User: The target is a carrier domain-containing protein from Enterobacterales: MENNMMPGSALSSDLQLIRGELYAMLAYRLGRKKADIAGRLNLAADLYVDSLDWVEIEIGVAETFGVELKENDVASMQTVDDLLRFLVEALDAQRFNGK
The starting binder is a nanobody, numbered sequentially along its chain: QVQLQESGGGLVQPGGSLRLSCAASGTTFSINVAGWYRQAPGKERELVASIARSGGTNYAESVEGRFTISRDNVKNTLYLQMNSLKPEDTAMYYCRDVFVESWGQGTQVTVSS

This is the structural model for those sequences.
């Protein structure tokens, strides 16, 4: 398991858990097999995510992780790994607030 | 501050069943993503089952159909029901919650005739 995506994050030990749930959610929402999801895939170019698909992803992220995606966050995301990185950071921030 | 405590492991014959439990002390489990990992000697820790905030479950391919993860938010407990156990399931099992920083001691599962 590679940790270079999350230097300094308190959630680095749970990367596998977060990635697994993210990939399952994306597969479900986008009508893909879980095995077809990989971090380097481009959301628009490889997974063909459009504006309607982003609505599904926003719902899925909120339901799966309790994290809200905002327009500014979405605008900067190109790959599945970008979304993973965002989720890790958001969950880390929630942990500080939730405790 | 929060401590995870795994229990329910033991020695079982192939084809047997075990139910693992994980409790949090100090504060409650979060109502977020949680899961079970296992680590066999000389191997990396691997995720075997997870449960999402909404209750959706996911499994490693090697355990799908045999293991069932569940969570009881009233008892603040995470479970792993393990059926049709195989020798390759032998490992130390750990629970995780995304909002708990420390690992527990784990619980040993040994599947041997």
Where do they meet?

Reply: The site is mostly helical. Binder Y37, L47, V33 and V98 gather around target L17, while binder S50 hydrogen-bonds to target E21. CDR2 pairs with the backbone of target E63 and T64. In CDR3, R96 and E101 form salt bridges with target D14 and R95, respectively. All structures and binding changes here come from computation, not experiment.

User: What does G35F do in CDR1?

Reply: Binder G35 only grazes target L17. The mutation is predicted to be severely damaging, leaving no reliable model of the complex. A phenyl ring probably cannot fit against this helix.

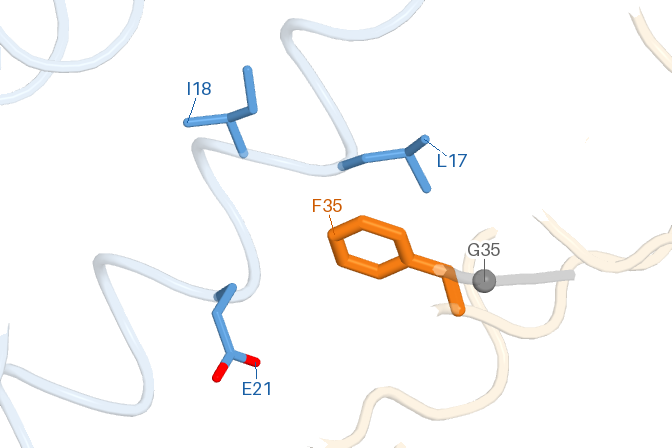
G35F beside target L17, I18 and E21, with the old side chain gray, the new one orange and target residues blue. Only one of the repeated predictions is pictured each time, with dashes for its possible hydrogen bonds; the text counts only contacts that most of the models share.

User: What about V33A+G35L+R53K+F99N?

Reply: Besides G35, this replaces binder V33, which rests on target L17, E21 and F65; R53, on target T64 and G66; and F99, on target L91, Q94 and R95. The set is predicted to be very damaging, and its placement is uncertain. Bulk at 35 is again a suspect, though any of the four could contribute.

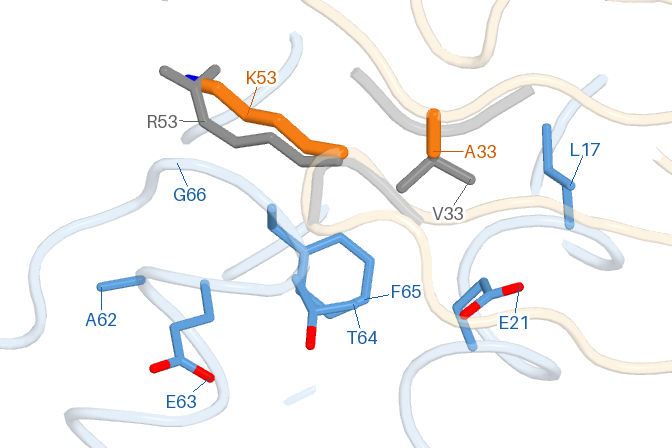
R53K and V33A, overlaid on the earlier pose, near target L17, E21, T64 and F65.

User: And V33Q+I51V?

Reply: Binder V33 lies between target L17, E21 and F65, while I51 in CDR2 brushes target E21. This pair is predicted to be damaging. No dependable pose emerges, but polar glutamine may suit that partly hydrophobic patch poorly.

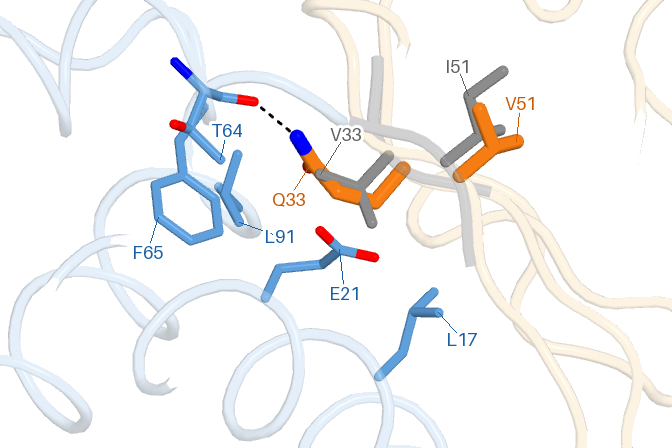
V33Q+I51V with target L17, E21 and F65.

User: How does R53N+G56R fare in CDR2?

Reply: Binder R53 makes a backbone hydrogen bond with target T64, and G56 hardly reaches target E21. The design is predicted to be damaging, with no trustworthy contacts to inspect. Adding arginine at 56 apparently does not make up for removing it at 53.

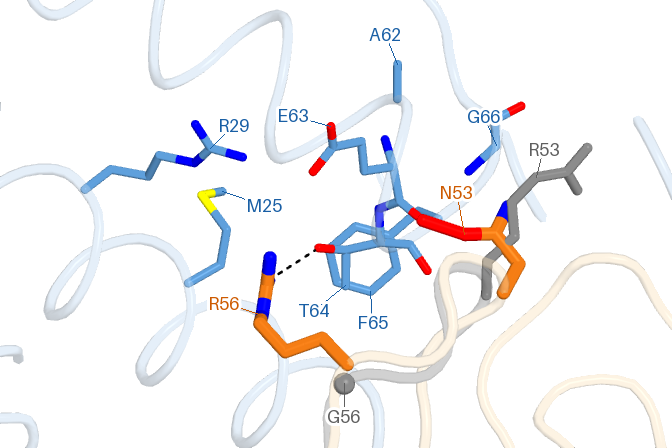
R53N+G56R with target M25, R29, T64 and G66.

User: What about R53H alone?

Reply: Along with that backbone bond, the arginine leans on target T64 and G66. Histidine is predicted to be damaging, and the binding geometry is unresolved. Since either residue could supply the backbone bond, arginine's reach or charge probably matters.

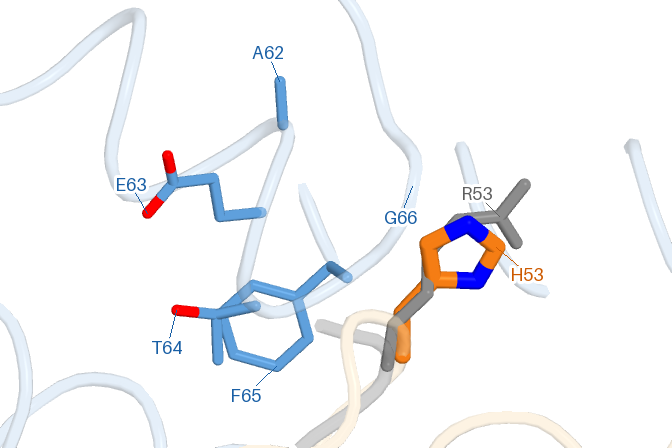
R53H beside target residues A62 through G66.

User: What happens with I51G+R96G+F99L?

Reply: Binder I51 skims target E21, R96 pairs with target D14, and F99 covers target L91, Q94 and R95. Together the mutations are predicted to be damaging. Without a credible pose, the missing salt bridge and the flexibility of two glycines are only plausible explanations.

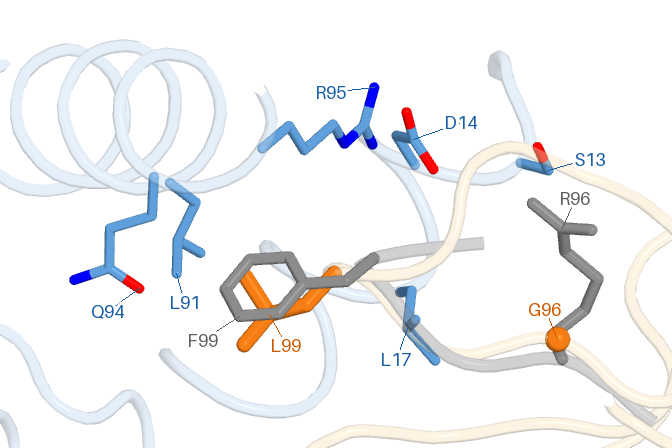
F99L and R96G with target D14, L91, Q94 and R95.

User: And D97Y in CDR3?

Reply: Binder D97 has only marginal contact with target D14. Tyrosine is predicted to be advantageous, and this design becomes the baseline. Y97 is just as peripheral, but binder Y37 now hydrogen-bonds to target Q16 and the S13 backbone instead of the L17 backbone. Removing a negative charge near target D14 may help, or the loop may settle differently.

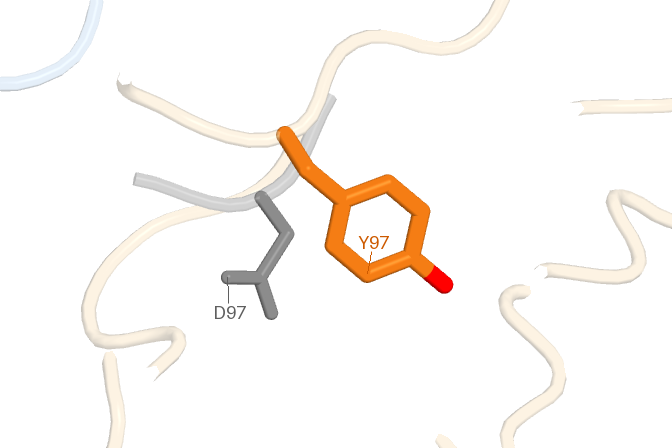
D97Y, with no target residue near enough to draw.

User: What does F99R do on that baseline?

Reply: Here binder F99 sits against target L91, D92 and R95, with backbone hydrogen bonds to target D14 and R95. Arginine is predicted to be damaging. Of those contacts it keeps only L91, although binder E101 gains a salt bridge with target R95. The patch seems to prefer a hydrophobic side chain.

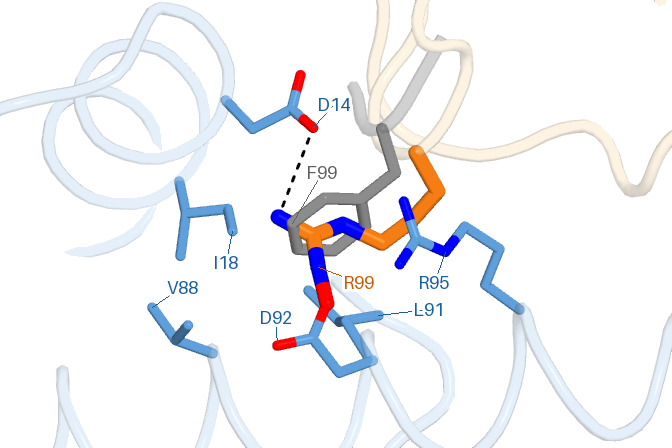
F99R among target D14, I18, V88, L91, D92 and R95.

User: How about S54N+G56H?

Reply: Binder S54 now only brushes target E63 and T64, as G56 does target E21. The pair is predicted to be advantageous and joins the baseline. N54 nestles against target E63 and T64, while H56 stays marginal. Binder R53 regains its backbone bond to target T64 and contacts target F65 and G66. CDR2 appears better seated, though neither mutation can be credited alone.

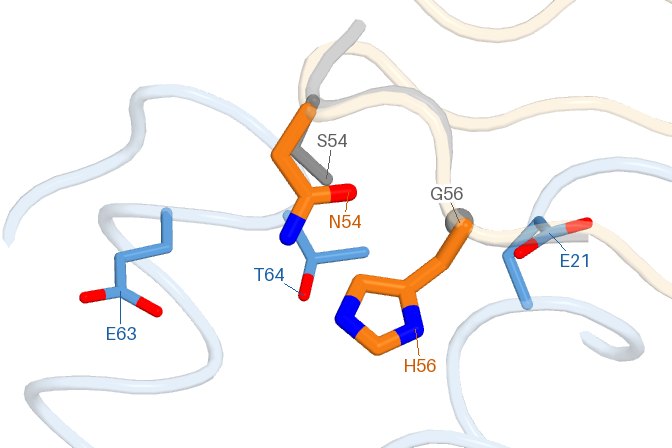
S54N+G56H with target E21, E63 and T64.

User: What about A34T+Y97D+F99R?

Reply: Binder A34 and Y97 lightly touch target L17 and D14, respectively, whereas F99 lies against target D14, I18, L91, D92 and R95. This design is predicted to be damaging. T34 and D97 remain peripheral, and R99 merely skims target Q94 and R95. Both D97 and R99 fare worse in the single comparisons, making them likelier causes than T34.

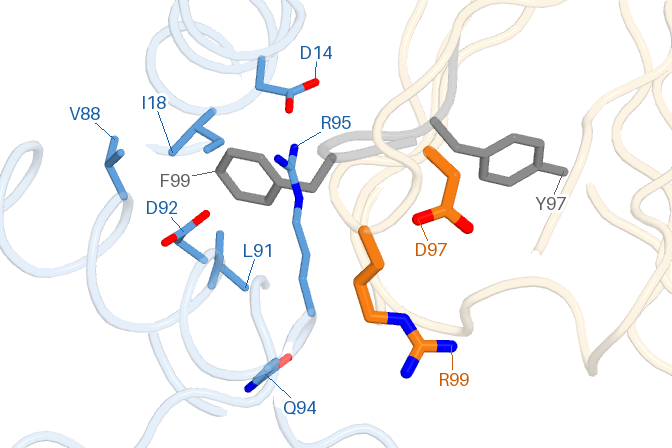
F99R and Y97D with target D14, I18, L91 and R95.

User: And G35E+R96Y?

Reply: Binder G35 is next to target L17, and R96 contacts target A10 and L17 while bridging to target D14. The combination is predicted to be highly damaging, with no convincing docked arrangement. It removes a charge pair and probably forces an acid into a tight space.

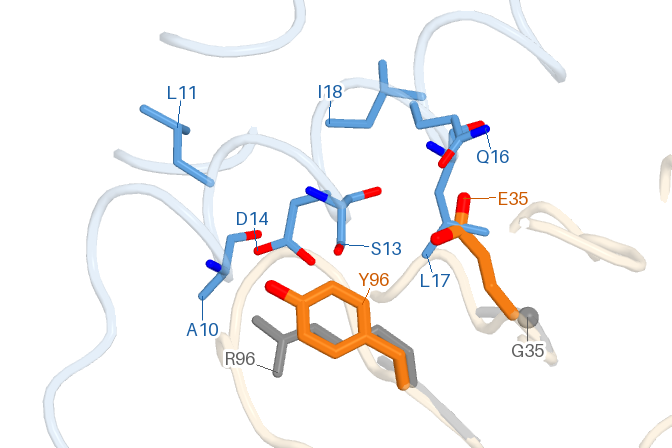
G35E+R96Y, superimposed on the earlier pose, near target A10, D14 and L17.

User: What comes of A34T+I51L+N58D?

Reply: Binder A34 grazes target L17, and I51 grazes target E21. N58 in CDR2 hydrogen-bonds to target K34 and the G20 backbone. The trio is predicted to be advantageous and is carried forward. D58 forms a salt bridge with target K34, while T34 and L51 stay at the fringe. That bridge is a plausible cause, although its effect is not isolated.

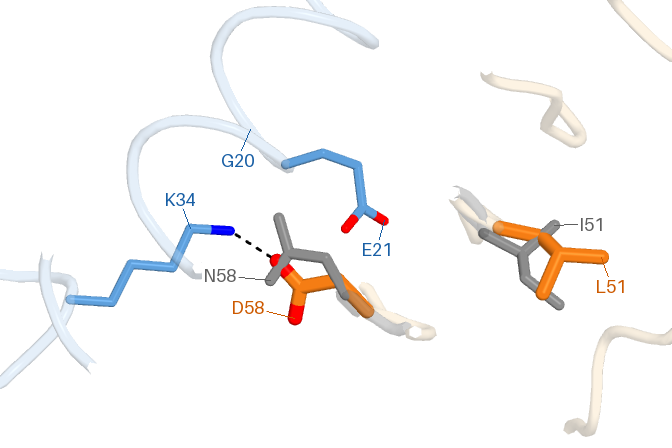
N58D and I51L with target G20, E21 and K34.

User: What does G35R do?

Reply: The binder's glycine still makes only faint contact with target L17. Arginine is predicted to be severely damaging, and no reliable pose results. As with phenylalanine, crowding is likely: a glycine with little contact may matter for the room it leaves.

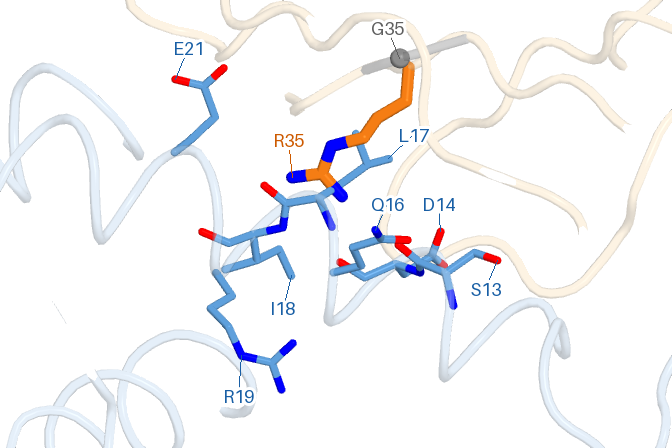
G35R, placed on the earlier pose, near target D14, L17, I18 and E21.

User: How does N32K+D58L+Y97I+F99M fare?

Reply: Binder N32 hydrogen-bonds to the target F65 backbone, D58 pairs with target K34, Y97 brushes target D14, and F99 rests on target I18, L91, D92 and R95. The design is predicted to be advantageous and becomes the baseline. K32 bonds to the backbone of target K99, and L58 trades the salt bridge for packing against target G20, E21 and A24. I97 stays peripheral. M99 keeps a backbone bond to target D14 and fits against target V88, L91 and D92. Nonpolar packing may outweigh an exposed charge pair, but the four contributions cannot be separated.

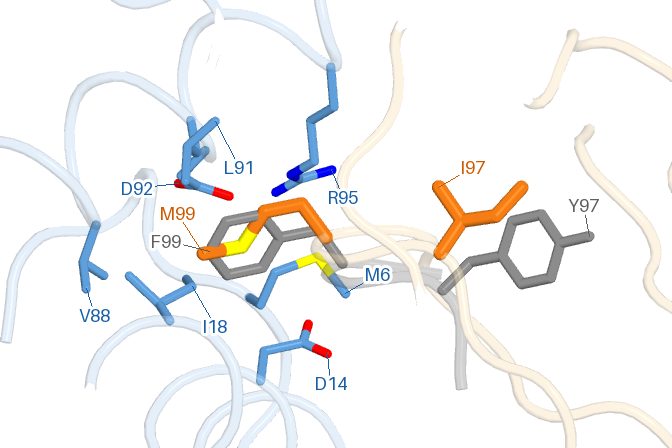
F99M and Y97I with target D14, V88, L91 and D92.

User: And I31F+L51A?

Reply: Binder I31 has no persistent target contact, and L51 scarcely meets target E21. The pair is predicted to be damaging. F31 and A51 are equally remote, so the contacts do not explain the result.

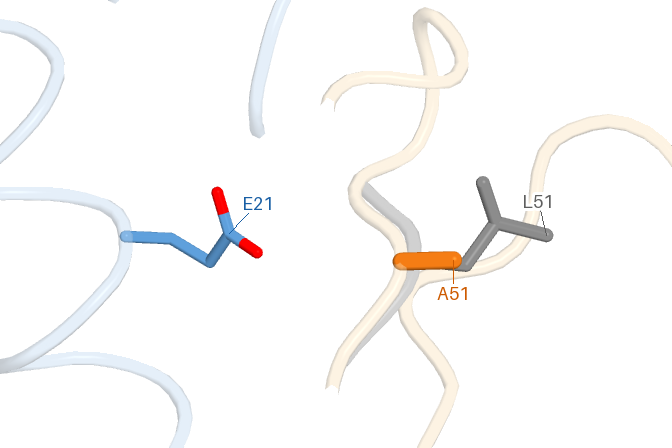
L51A beside target E21.

User: What about G35A+S50D+L58M+R96M?

Reply: Binder G35 borders target L17, S50 hydrogen-bonds to target E21, L58 covers target G20, E21 and A24, and R96 pairs with target D14. This set is predicted to be strongly damaging. All four replacements make packing contacts, but D50 puts a negative charge beside target E21, and M96 cannot form the salt bridge. A35 meets target L17 while binder Y37 and L47 lose it. Poor charge matching and crowding may both contribute.

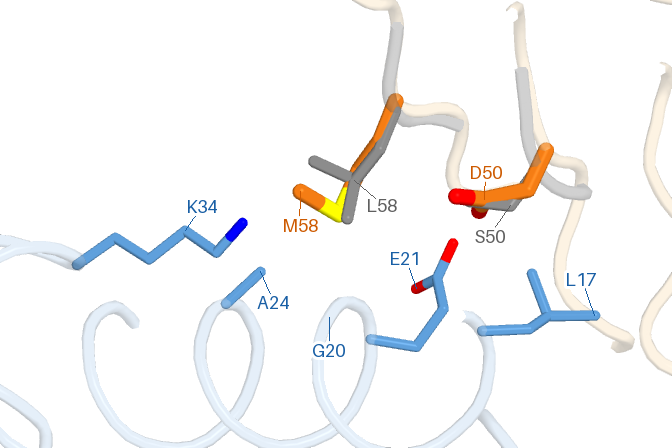
L58M and S50D with target L17, G20, E21, A24 and K34.

User: What happens with T34Q+V98H?

Reply: Binder T34 just reaches target L17, and V98 presses against target D14 and L17. Changing both is predicted to be very damaging. Q34 stays marginal, H98 contacts target L91 instead, and binder Y37 and S50 lose target L17, although binder V33 regains it. Disrupted packing around that leucine is the likely cost.

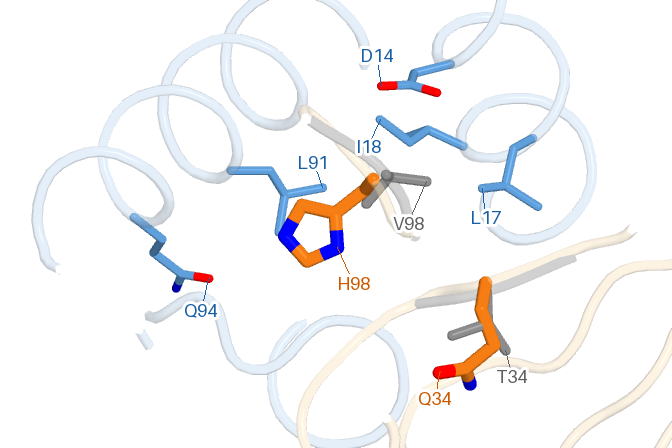
T34Q+V98H with target D14, L17 and L91.

User: And N54K+L58R?

Reply: Binder N54 lies against target E63 and T64, with a backbone bond to the former, and L58 sits on target G20, E21 and A24. The design is predicted to be highly damaging and cannot be placed with confidence. Arginine might be repelled by target K34, and lysine might unsettle CDR2.

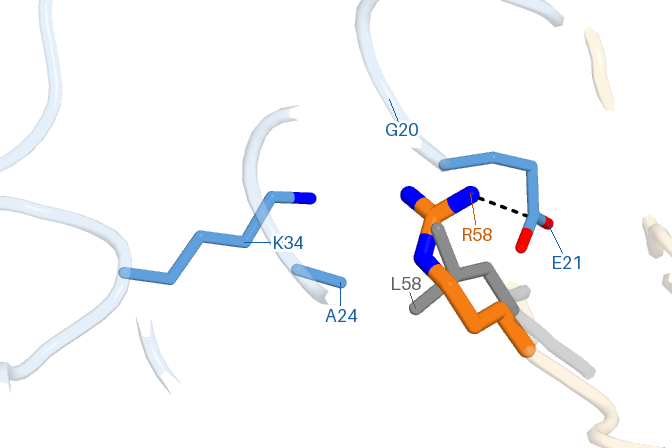
L58R with target G20, E21, A24 and K34.

User: What about T34F+L58K+R96L+V100S?

Reply: Binder T34 and V100 skim target L17 and M6, respectively. L58 covers the patch around target A24, and R96 bridges to target D14. These mutations are predicted to be severely damaging, with no dependable pose. Losing the bridge and adding positive charge near target K34 are both possible reasons.

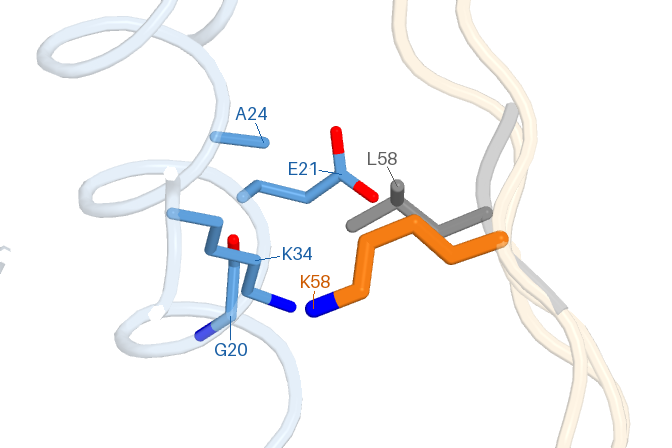
L58K with target G20, E21, A24 and K34.

User: Which design is best overall?

Reply: It is the baseline that carries N32K+A34T+I51L+S54N+G56H+N58L+D97I+F99M relative to the start: QVQLQESGGGLVQPGGSLRLSCAASGTTFSIKVTGWYRQAPGKERELVASLARNGHTLYAESVEGRFTISRDNVKNTLYLQMNSLKPEDTAMYYCRIVMVESWGQGTQVTVSS
It is predicted to bind far better than the starting nanobody, and its interface is modelled with confidence.

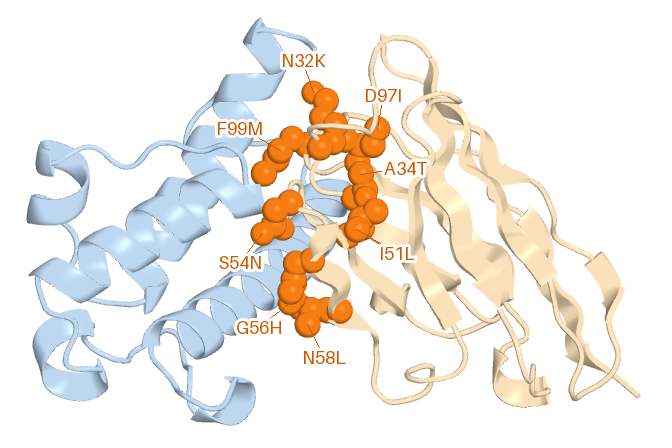
The final complex, with the target pale blue, the binder pale orange and side chains that differ from the start as orange spheres.

User: What does this target want from a binder?

Reply: The predictions favor hydrophobic packing around target L17 from binder Y37, L47 and V98, with G35 leaving room and V33 resting on target F65. They favor complementary partners for the target's acids: binder R96 for D14, and binder S50 and H56 as hydrogen-bond partners for E21. Binder R53 and N54 hold CDR2 against the backbone of target T64 and E63, and binder E101 pairs with target R95. Methionine or phenylalanine at binder position 99 suits the patch around target L91. At binder position 58, the best design lays leucine against target G20 and A24, though aspartate can pair with target K34.

The clearest things to avoid are bulk at binder position 35, histidine at 53 and arginine at 99. On weaker evidence, from combined mutations, the predictions also disfavor an acid at 50, a positive charge at 58, polar replacements for V33 or V98, and the loss of R96.